# Side-chain changes in a nanobody against ribosomal protein bL25

The target was bL25, a protein of the large ribosomal subunit of *Escherichia coli* O6:H1. Its modelled binding site consisted mainly of loops, together with parts of neighbouring strands.

Target sequence: MFTINAEVRKEQGKGASRRLRAANKFPAIIYGGKEAPLAVELDHDKVMNMQVKAEFYSEVLTIVVDGKEIKVKAQDVQRHPYKPKLLHIDFVRA

Starting nanobody (VHH): EVQLLESGGGEVQPGGSLRLSCAASGFISSEGELSWYRQAPGKQREWVSTIIYSGRTFYAESVKGRFTISRDNAKNTLYLQMSSLRAEDTAVYYCAKAKGNAVVSYGSDDAYWGQGTLVTVKP

Structure prediction before any mutation:
């Protein structure tokens, strides 16, 4: 059972994403279902430690945003080609 | 000042097609998150489709495969190509731009909204 705390992103775009990663966070997007996509920012090291387990990619995860729980599955992961860093994750609402 | 103006609504038979336009001013369409919402009489406003800065598109399940969102950055215009229209697609359609946040949410203070354009699919 994985629970991820997330914050709604205040800014989007290439510059905003670079500033986020400099602050040891990274962008993700939650989509699917009847709601509009939700762009969030996640703590890099916490998620990195979770995603080393194969179950992270096979199980339904819980993302907490503004006190609300969203059930999701990890759909796609973008990784840095040379560094052990997560760049972006797609989550699909379950 | 951000302004959004929808057009292209009208009456159509079931199975027909319409193309909605949303002329934008006060921002560059390629920099933001742009969405279509709709509201049928007596119902809550519901999300239809979104295009984000990267060009990725997202659709509500009820319209996936029938509607296509796009934008023309040279004209600063958002489009919604609707096809295979059904009676349940009858609604006022609104375009929306998120204010600094990634998501157009439930408050008018979180987004800029257009005035809306009516689409009627005859029974």
């Amino acid at each position: 059972m994985f629970t991820i705390n997330a914050e709604v992103r205040k800014e989007q775009g290439k510059g905003a994403s670079r500033r986020l990663r400099a602050a040891n966070k990274f962008p993700a997007i939650i989509y699917g279902g009847k709601e509009a996509p939700l762009a969030v920012e996640l703590d890099h090291d916490k998620v990195m430690n979770m995603q080393v387990k194969a179950e992270f990619y096979s199980e339904v995860l819980t993302i907490v945003v503004d006190g609300k729980e969203i059930k999701v599955k990890a759909q796609d992961v973008q990784r840095h080609p040379y560094k052990p860093k997560l760049l972006h994750i797609d989550f699909v609402r379950a | 000042e951000v302004q959004l103006l929808e057009s292209g609504g009208g009456e159509v038979q079931p199975g027909g097609s319409l193309r909605l336009s949303c002329a934008a001013s006060g921002f560059i369409s390629s920099e933001g998150e742009l969405s279509w919402y709709r509201q049928a009489p007596g119902k809550q406003r519901e999300w239809v489709s979104t295009i984000i800065y990267s060009g990725r598109t997202f659709y509500a399940e009820s319209v996936k495969g029938r509607f296509t969102i796009s934008r023309d950055n040279a004209k600063n215009t958002l489009y919604l190509q609707m096809s295979s229209l059904r009676a349940e697609d009858t609604a006022v359609y609104y375009c929306a731009k998120a204010k600094g946040n990634a998501v157009v949410s439930y408050g008018s203070d979180d987004a800029y909204w257009g005035q809306g354009t009516l689409v009627t699919v005859k029974p």

All structures and binding outcomes described here were computed rather than measured. Residues are numbered sequentially along each chain, not by an antibody scheme. Every change was made in the binder, and each mutant was built on and compared with the current lead, initially the starting nanobody.

## Mutant 1

The changes p.Glu33Gln in CDR1 and p.Ala102Asn in CDR3 replaced two residues that hydrogen-bonded to target Gln12, the alanine through its backbone. Predicted affinity stayed about the same, and neither was kept. Gln33 only grazed the target, while Asn102 hydrogen-bonded to the backbone of target Lys10 and Glu11, so losses and gains may have cancelled.

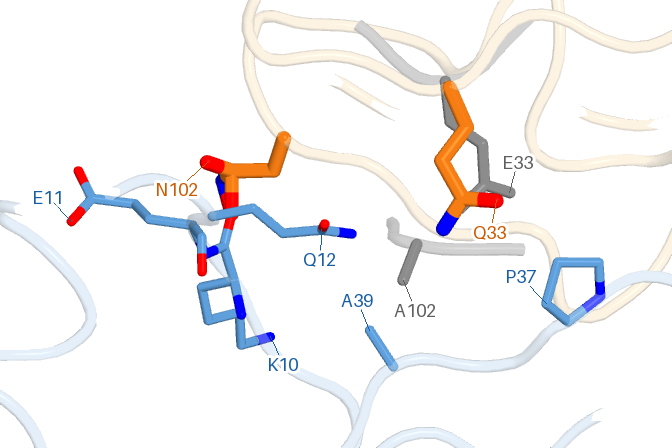
Changes p.Glu33Gln and p.Ala102Asn, with old side chains gray, new ones orange, and target Lys10, Glu11 and Gln12 blue. Dashes in these pictures mark polar contacts in a single prediction; the text counts only contacts that most of the models share.

## Mutant 2

Here p.Ser54Gly altered a CDR2 residue without stable target contact, and p.Val103Arg a CDR3 residue resting on target Leu38. With both applied, binding was predicted to strengthen, and this mutant became the current lead. Gly54 found no partner, Arg103 brushed target Val8, and binder Tyr106 settled against target Lys68. These contacts did not clearly explain the gain, and neither change could be credited alone.

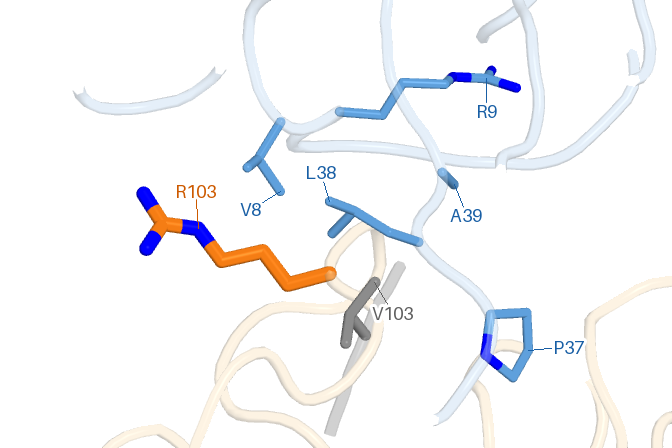
Change p.Val103Arg with target Val8, Pro37 and Leu38.

## Mutant 3

The change p.Ala102Gly trimmed a residue that now lay against target Lys10. Modelled binding was preserved, and the current lead stood. The Gly102 backbone hydrogen-bonded to target Gln12, as did that of binder Asn101, suggesting that main-chain contacts could make up for the missing methyl group.

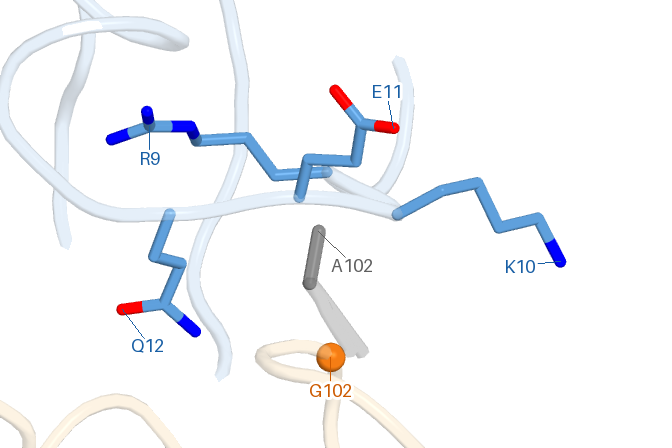
Change p.Ala102Gly with target Arg9 through Gln12.

## Mutant 4

In CDR3, p.Ala111Val enlarged a residue with no lasting target contact. It appeared likely to impair predicted binding and was not kept. Val111 also made no stable contact, but the binder shifted and its Tyr106 left target Lys68. The branched side chain may have acted indirectly through loop shape.

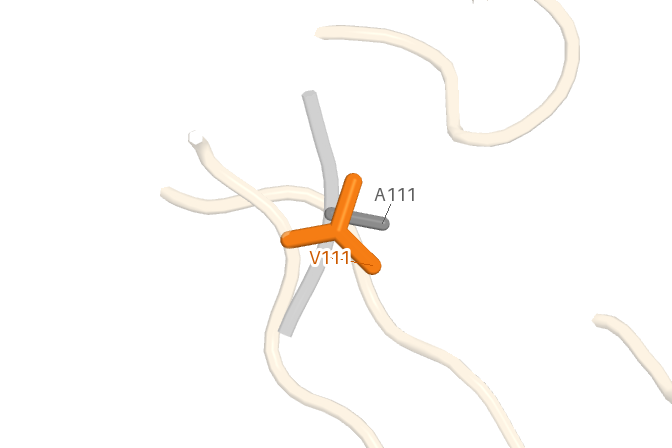
Change p.Ala111Val, with no target residue near enough to be drawn.

## Mutant 5

The change p.Glu33Tyr replaced a glutamate that only skimmed target Gln12 and Pro37 in the current lead. The computed call was flat, so glutamate stayed. Tyr33 lay against target Pro37 and hydrogen-bonded to the backbone there and at Leu38. Binder Phe58 lost contact with target Ile29, possibly offsetting those gains.

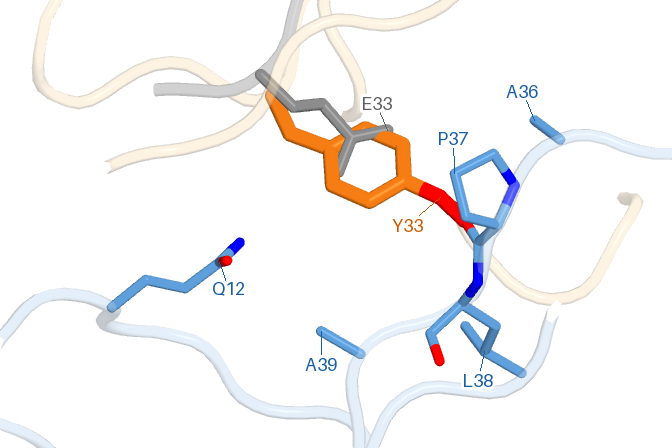
Change p.Glu33Tyr with target Gln12, Pro37 and Leu38.

## Mutant 6

This mutant paired p.Tyr53Leu, at a CDR2 residue covering target Gln12 and Gly13, with p.Ala102Tyr, beside target Lys10. With the binder carrying both, affinity was expected to hold steady, and neither was adopted. Leu53 kept the same partners, while Tyr102 reached target Val8, Leu38 and Ala39. An aromatic ring at position 53 seemed dispensable in this combination.

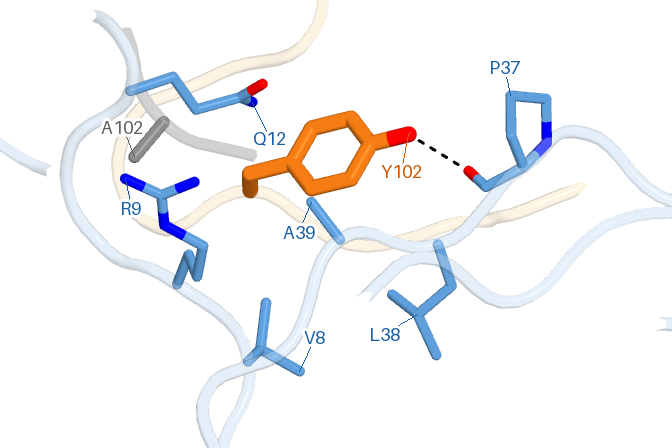
Change p.Ala102Tyr with target Val8, Leu38 and Ala39.

## Mutant 7

The changes p.Thr50Ile, p.Ala102Arg and p.Arg103Met replaced residues touching target Pro37, Lys10 and, faintly, Val8, respectively. Predicted affinity went down, and the set was dropped. In a shifted pose, Ile50 stayed on target Pro37, Arg102 scarcely reached Lys10, and Met103 met Gln12 and Ala39. Extra bulk at position 50 or repulsion between arginine and lysine might have contributed, but the effects could not be separated.

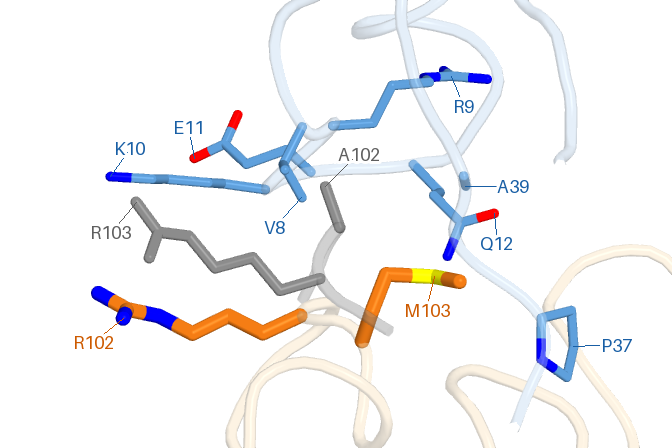
Changes p.Ala102Arg and p.Arg103Met with target Lys10, Gln12 and Ala39.

## Mutant 8

Here p.Tyr53Glu was combined with p.Arg103Leu and p.Val104Thr. Tyr53 had covered target Gln12 and Gly13, Arg103 had brushed target Val8, and Val104 had rested on target Leu38. With all three applied, binding was predicted to weaken greatly, and the current lead was retained. The binder could not be placed reliably, leaving no contacts from which to assign a cause.

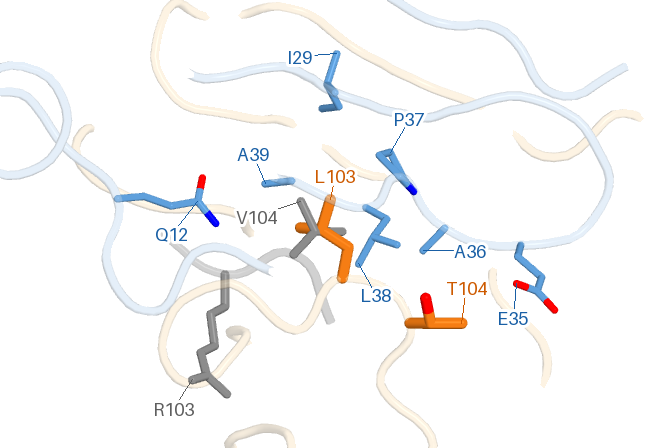
Changes p.Arg103Leu and p.Val104Thr with target Glu35 through Ala39.

## Mutant 9

The CDR3 changes p.Ala102Phe and p.Tyr106Gln replaced residues lying against target Lys10 and Lys68, respectively. Modelled binding was essentially preserved, and neither was carried forward. Gln106 hardly reached target Lys68, but Phe102 met target Val8 and binder Val104 met target Glu35 and Ile70. The added packing may have compensated for the lost tyrosine.

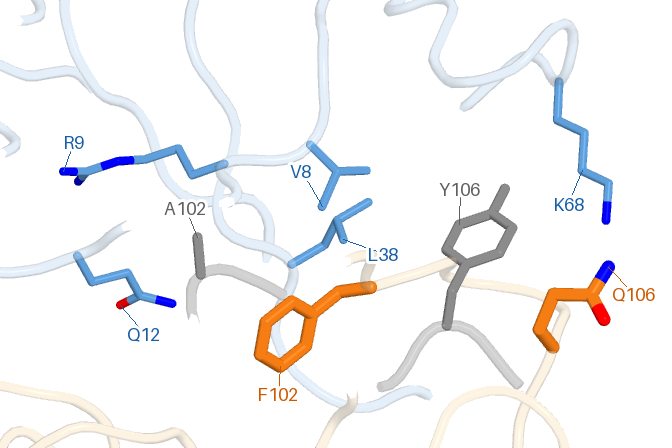
Changes p.Ala102Phe and p.Tyr106Gln with target Val8, Leu38 and Lys68.

## Mutant 10

The change p.Tyr53Asn removed the ring over target Gln12 and Gly13. It appeared to have little effect on predicted binding, and tyrosine was retained. Asn53 instead hydrogen-bonded to target Glu11, suggesting that a neutral polar contact could substitute for ring packing.

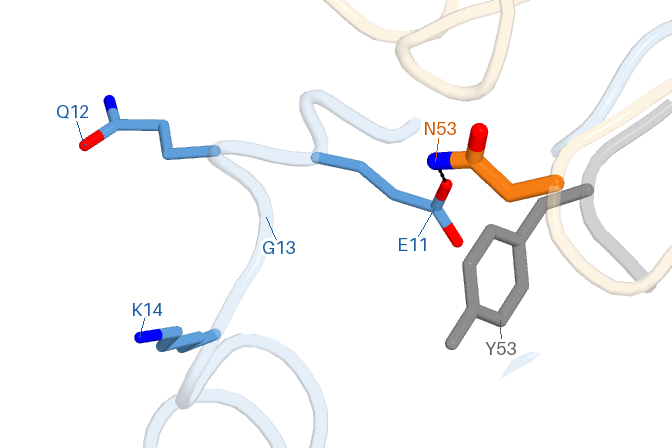
Change p.Tyr53Asn with target Glu11 through Lys14.

## Mutant 11

In CDR2, p.Phe58Leu replaced a ring seated against target Ile29, Tyr31 and Pro37. The computed call was sharply down, and phenylalanine stayed. No reliable arrangement of the complex emerged. Since leucine is also hydrophobic, this patch probably required the size or flat face of the ring.

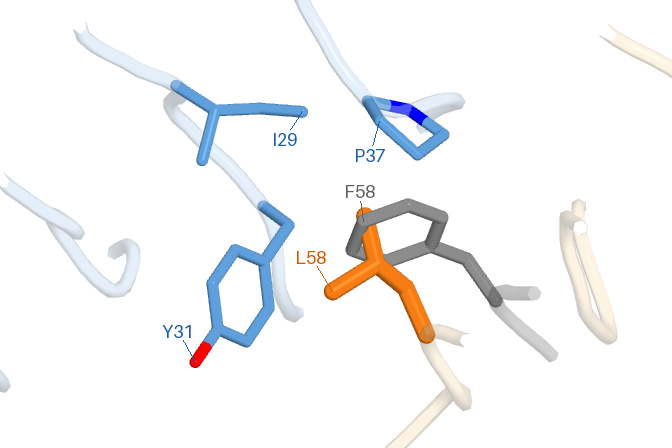
Change p.Phe58Leu with target Ile29, Tyr31 and Pro37.

## Mutant 12

The change p.Glu33Ile put a branched hydrocarbon where glutamate skimmed target Gln12 and Pro37. Affinity was expected to fall in a binder carrying it, so it was dropped. Ile33 pressed against target Gln12 but, unlike glutamate, glutamine or tyrosine, had no side-chain group for hydrogen bonding, a plausible handicap beside an amide.

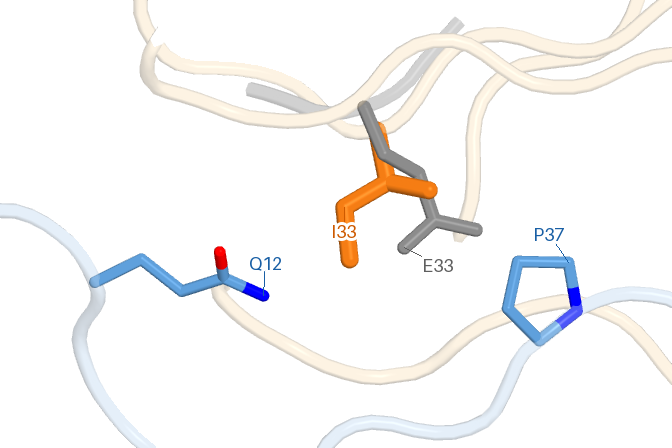
Change p.Glu33Ile with target Gln12 and Pro37.

## Mutant 13

This mutant combined p.Asn101Pro, p.Ala102Gly and p.Val104Met in CDR3. Asn101 had grazed target Lys10, Ala102 had leaned on it, and Val104 had contacted target Leu38. Predicted affinity went up, making this the current lead. Pro101 fitted along target Arg9, Glu11 and Gln12, Gly102 lightly touched target Val8 and Leu38, and Met104 had no stable partner. Rigid proline beside flexible glycine may have shaped the loop favourably, although the glycine alone had been neutral and the other changes were not isolated.

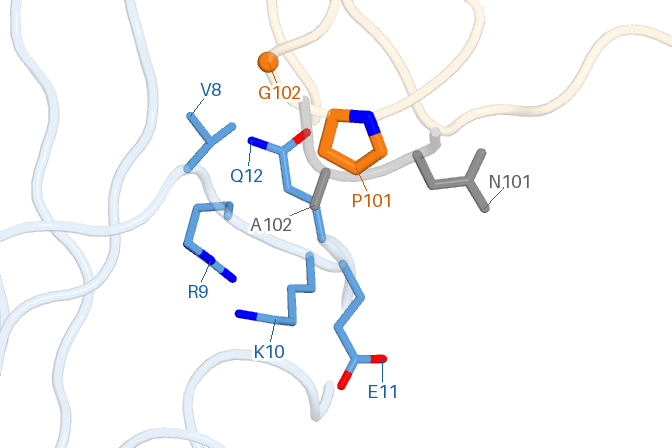
Changes p.Asn101Pro and p.Ala102Gly with target Val8 through Gln12.

## Mutant 14

The change p.Glu33Asn shortened and neutralised a side chain in marginal contact with target Gln12. Once it was applied, binding was predicted to strengthen, and this mutant became the current lead. Asn33 and the backbone of binder Glu31 both hydrogen-bonded to target Gln12, while binder Gly102 formed a main-chain hydrogen bond with target Ala39. A short amide probably suited the spacing, although the longer glutamine had been tried only in another background.

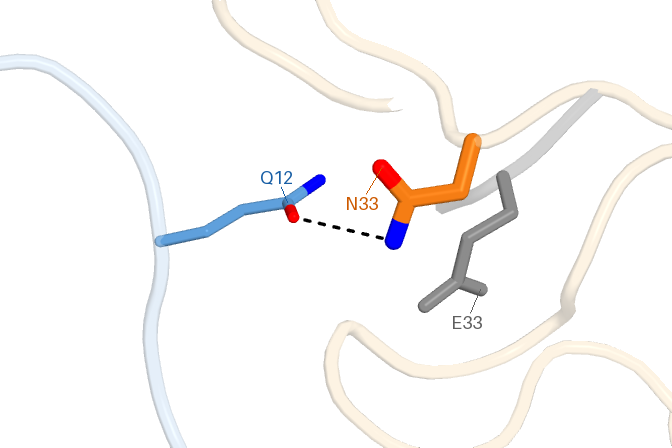
Change p.Glu33Asn with target Gln12.

## Mutant 15

Here p.Arg103Leu accompanied p.Tyr106Pro. In the current lead, Arg103 lay on target Val8 and formed a salt bridge with target Asp66, while Tyr106 contacted target Glu35 and hydrogen-bonded to target Arg93. Modelled binding was impaired, and both were discarded. Leu103 met target Leu38, Pro106 had no stable contact, and binder Glu31 and Asn33 lost their bonds to target Gln12. Lost polar interactions were a likely cause, though neither change could be singled out.

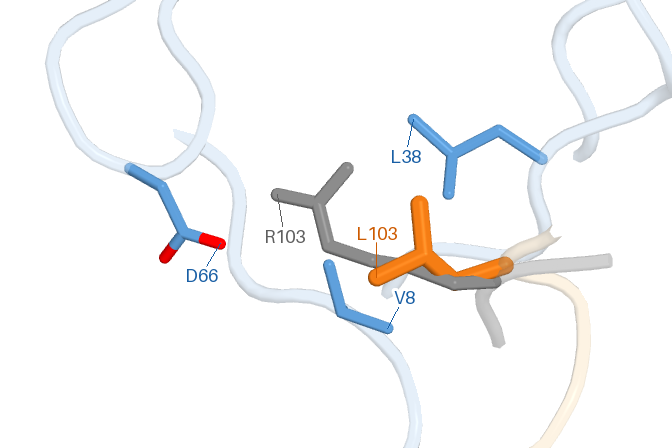
Change p.Arg103Leu with target Val8, Leu38 and Asp66.

## Mutant 16

On its own, p.Tyr53Glu replaced a residue that covered target Gln12 and Gly13 and hydrogen-bonded to the target Lys14 backbone. It appeared to impair binding in the prediction and was not kept. Glu53 made only glancing contact with target Gln12 and Gly13. Because leucine and asparagine had been tolerated earlier, negative charge near target Glu11 seemed a likelier cause than loss of the ring.

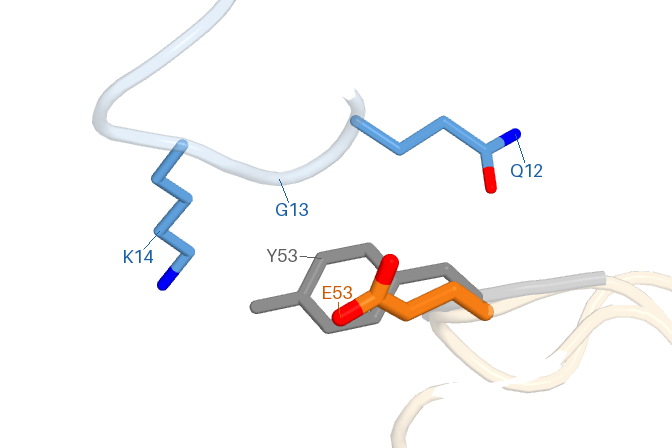
Change p.Tyr53Glu with target Gln12, Gly13 and Lys14.

## The final design and the preferences of the site

Mutant 14 was the best overall, with a confidently modelled interface and far better predicted binding than the start. It carried p.Glu33Asn, p.Ser54Gly, p.Asn101Pro, p.Ala102Gly, p.Val103Arg and p.Val104Met.

Final sequence: EVQLLESGGGEVQPGGSLRLSCAASGFISSEGNLSWYRQAPGKQREWVSTIIYGGRTFYAESVKGRFTISRDNAKNTLYLQMSSLRAEDTAVYYCAKAKGPGRMSYGSDDAYWGQGTLVTVKP

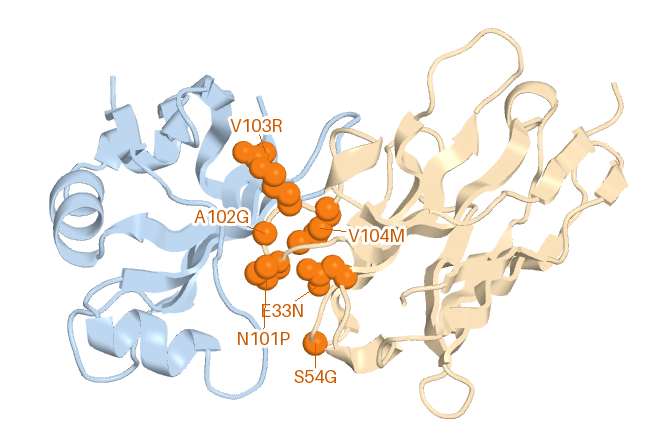
The final complex, with the target pale blue, the binder pale orange and side chains differing from the start as orange spheres.

The predictions favoured aromatic Phe58 against target Ile29, Tyr31 and Pro37, with binder Trp47 and Thr50 also meeting that proline and binder Arg56 pairing with target Asp90. Trp47 and Arg56 were never varied. Around target Gln12, the preference was for a short amide at binder position 33 and an uncharged residue at 53. In CDR3, the best combination placed Pro101 along target Arg9 through Gln12, Gly102 against Ala39, Arg103 by Asp66, Met104 on Pro37 and Tyr106 by Arg93.

The single changes disfavoured by the predictions were leucine at binder position 58 above all, glutamate at 53, isoleucine at 33 and probably valine at 111. Replacing Arg103 and Tyr106 together with nonpolar residues was also unfavourable, and mutants with large aromatics at 102 made new contacts without improving predicted affinity.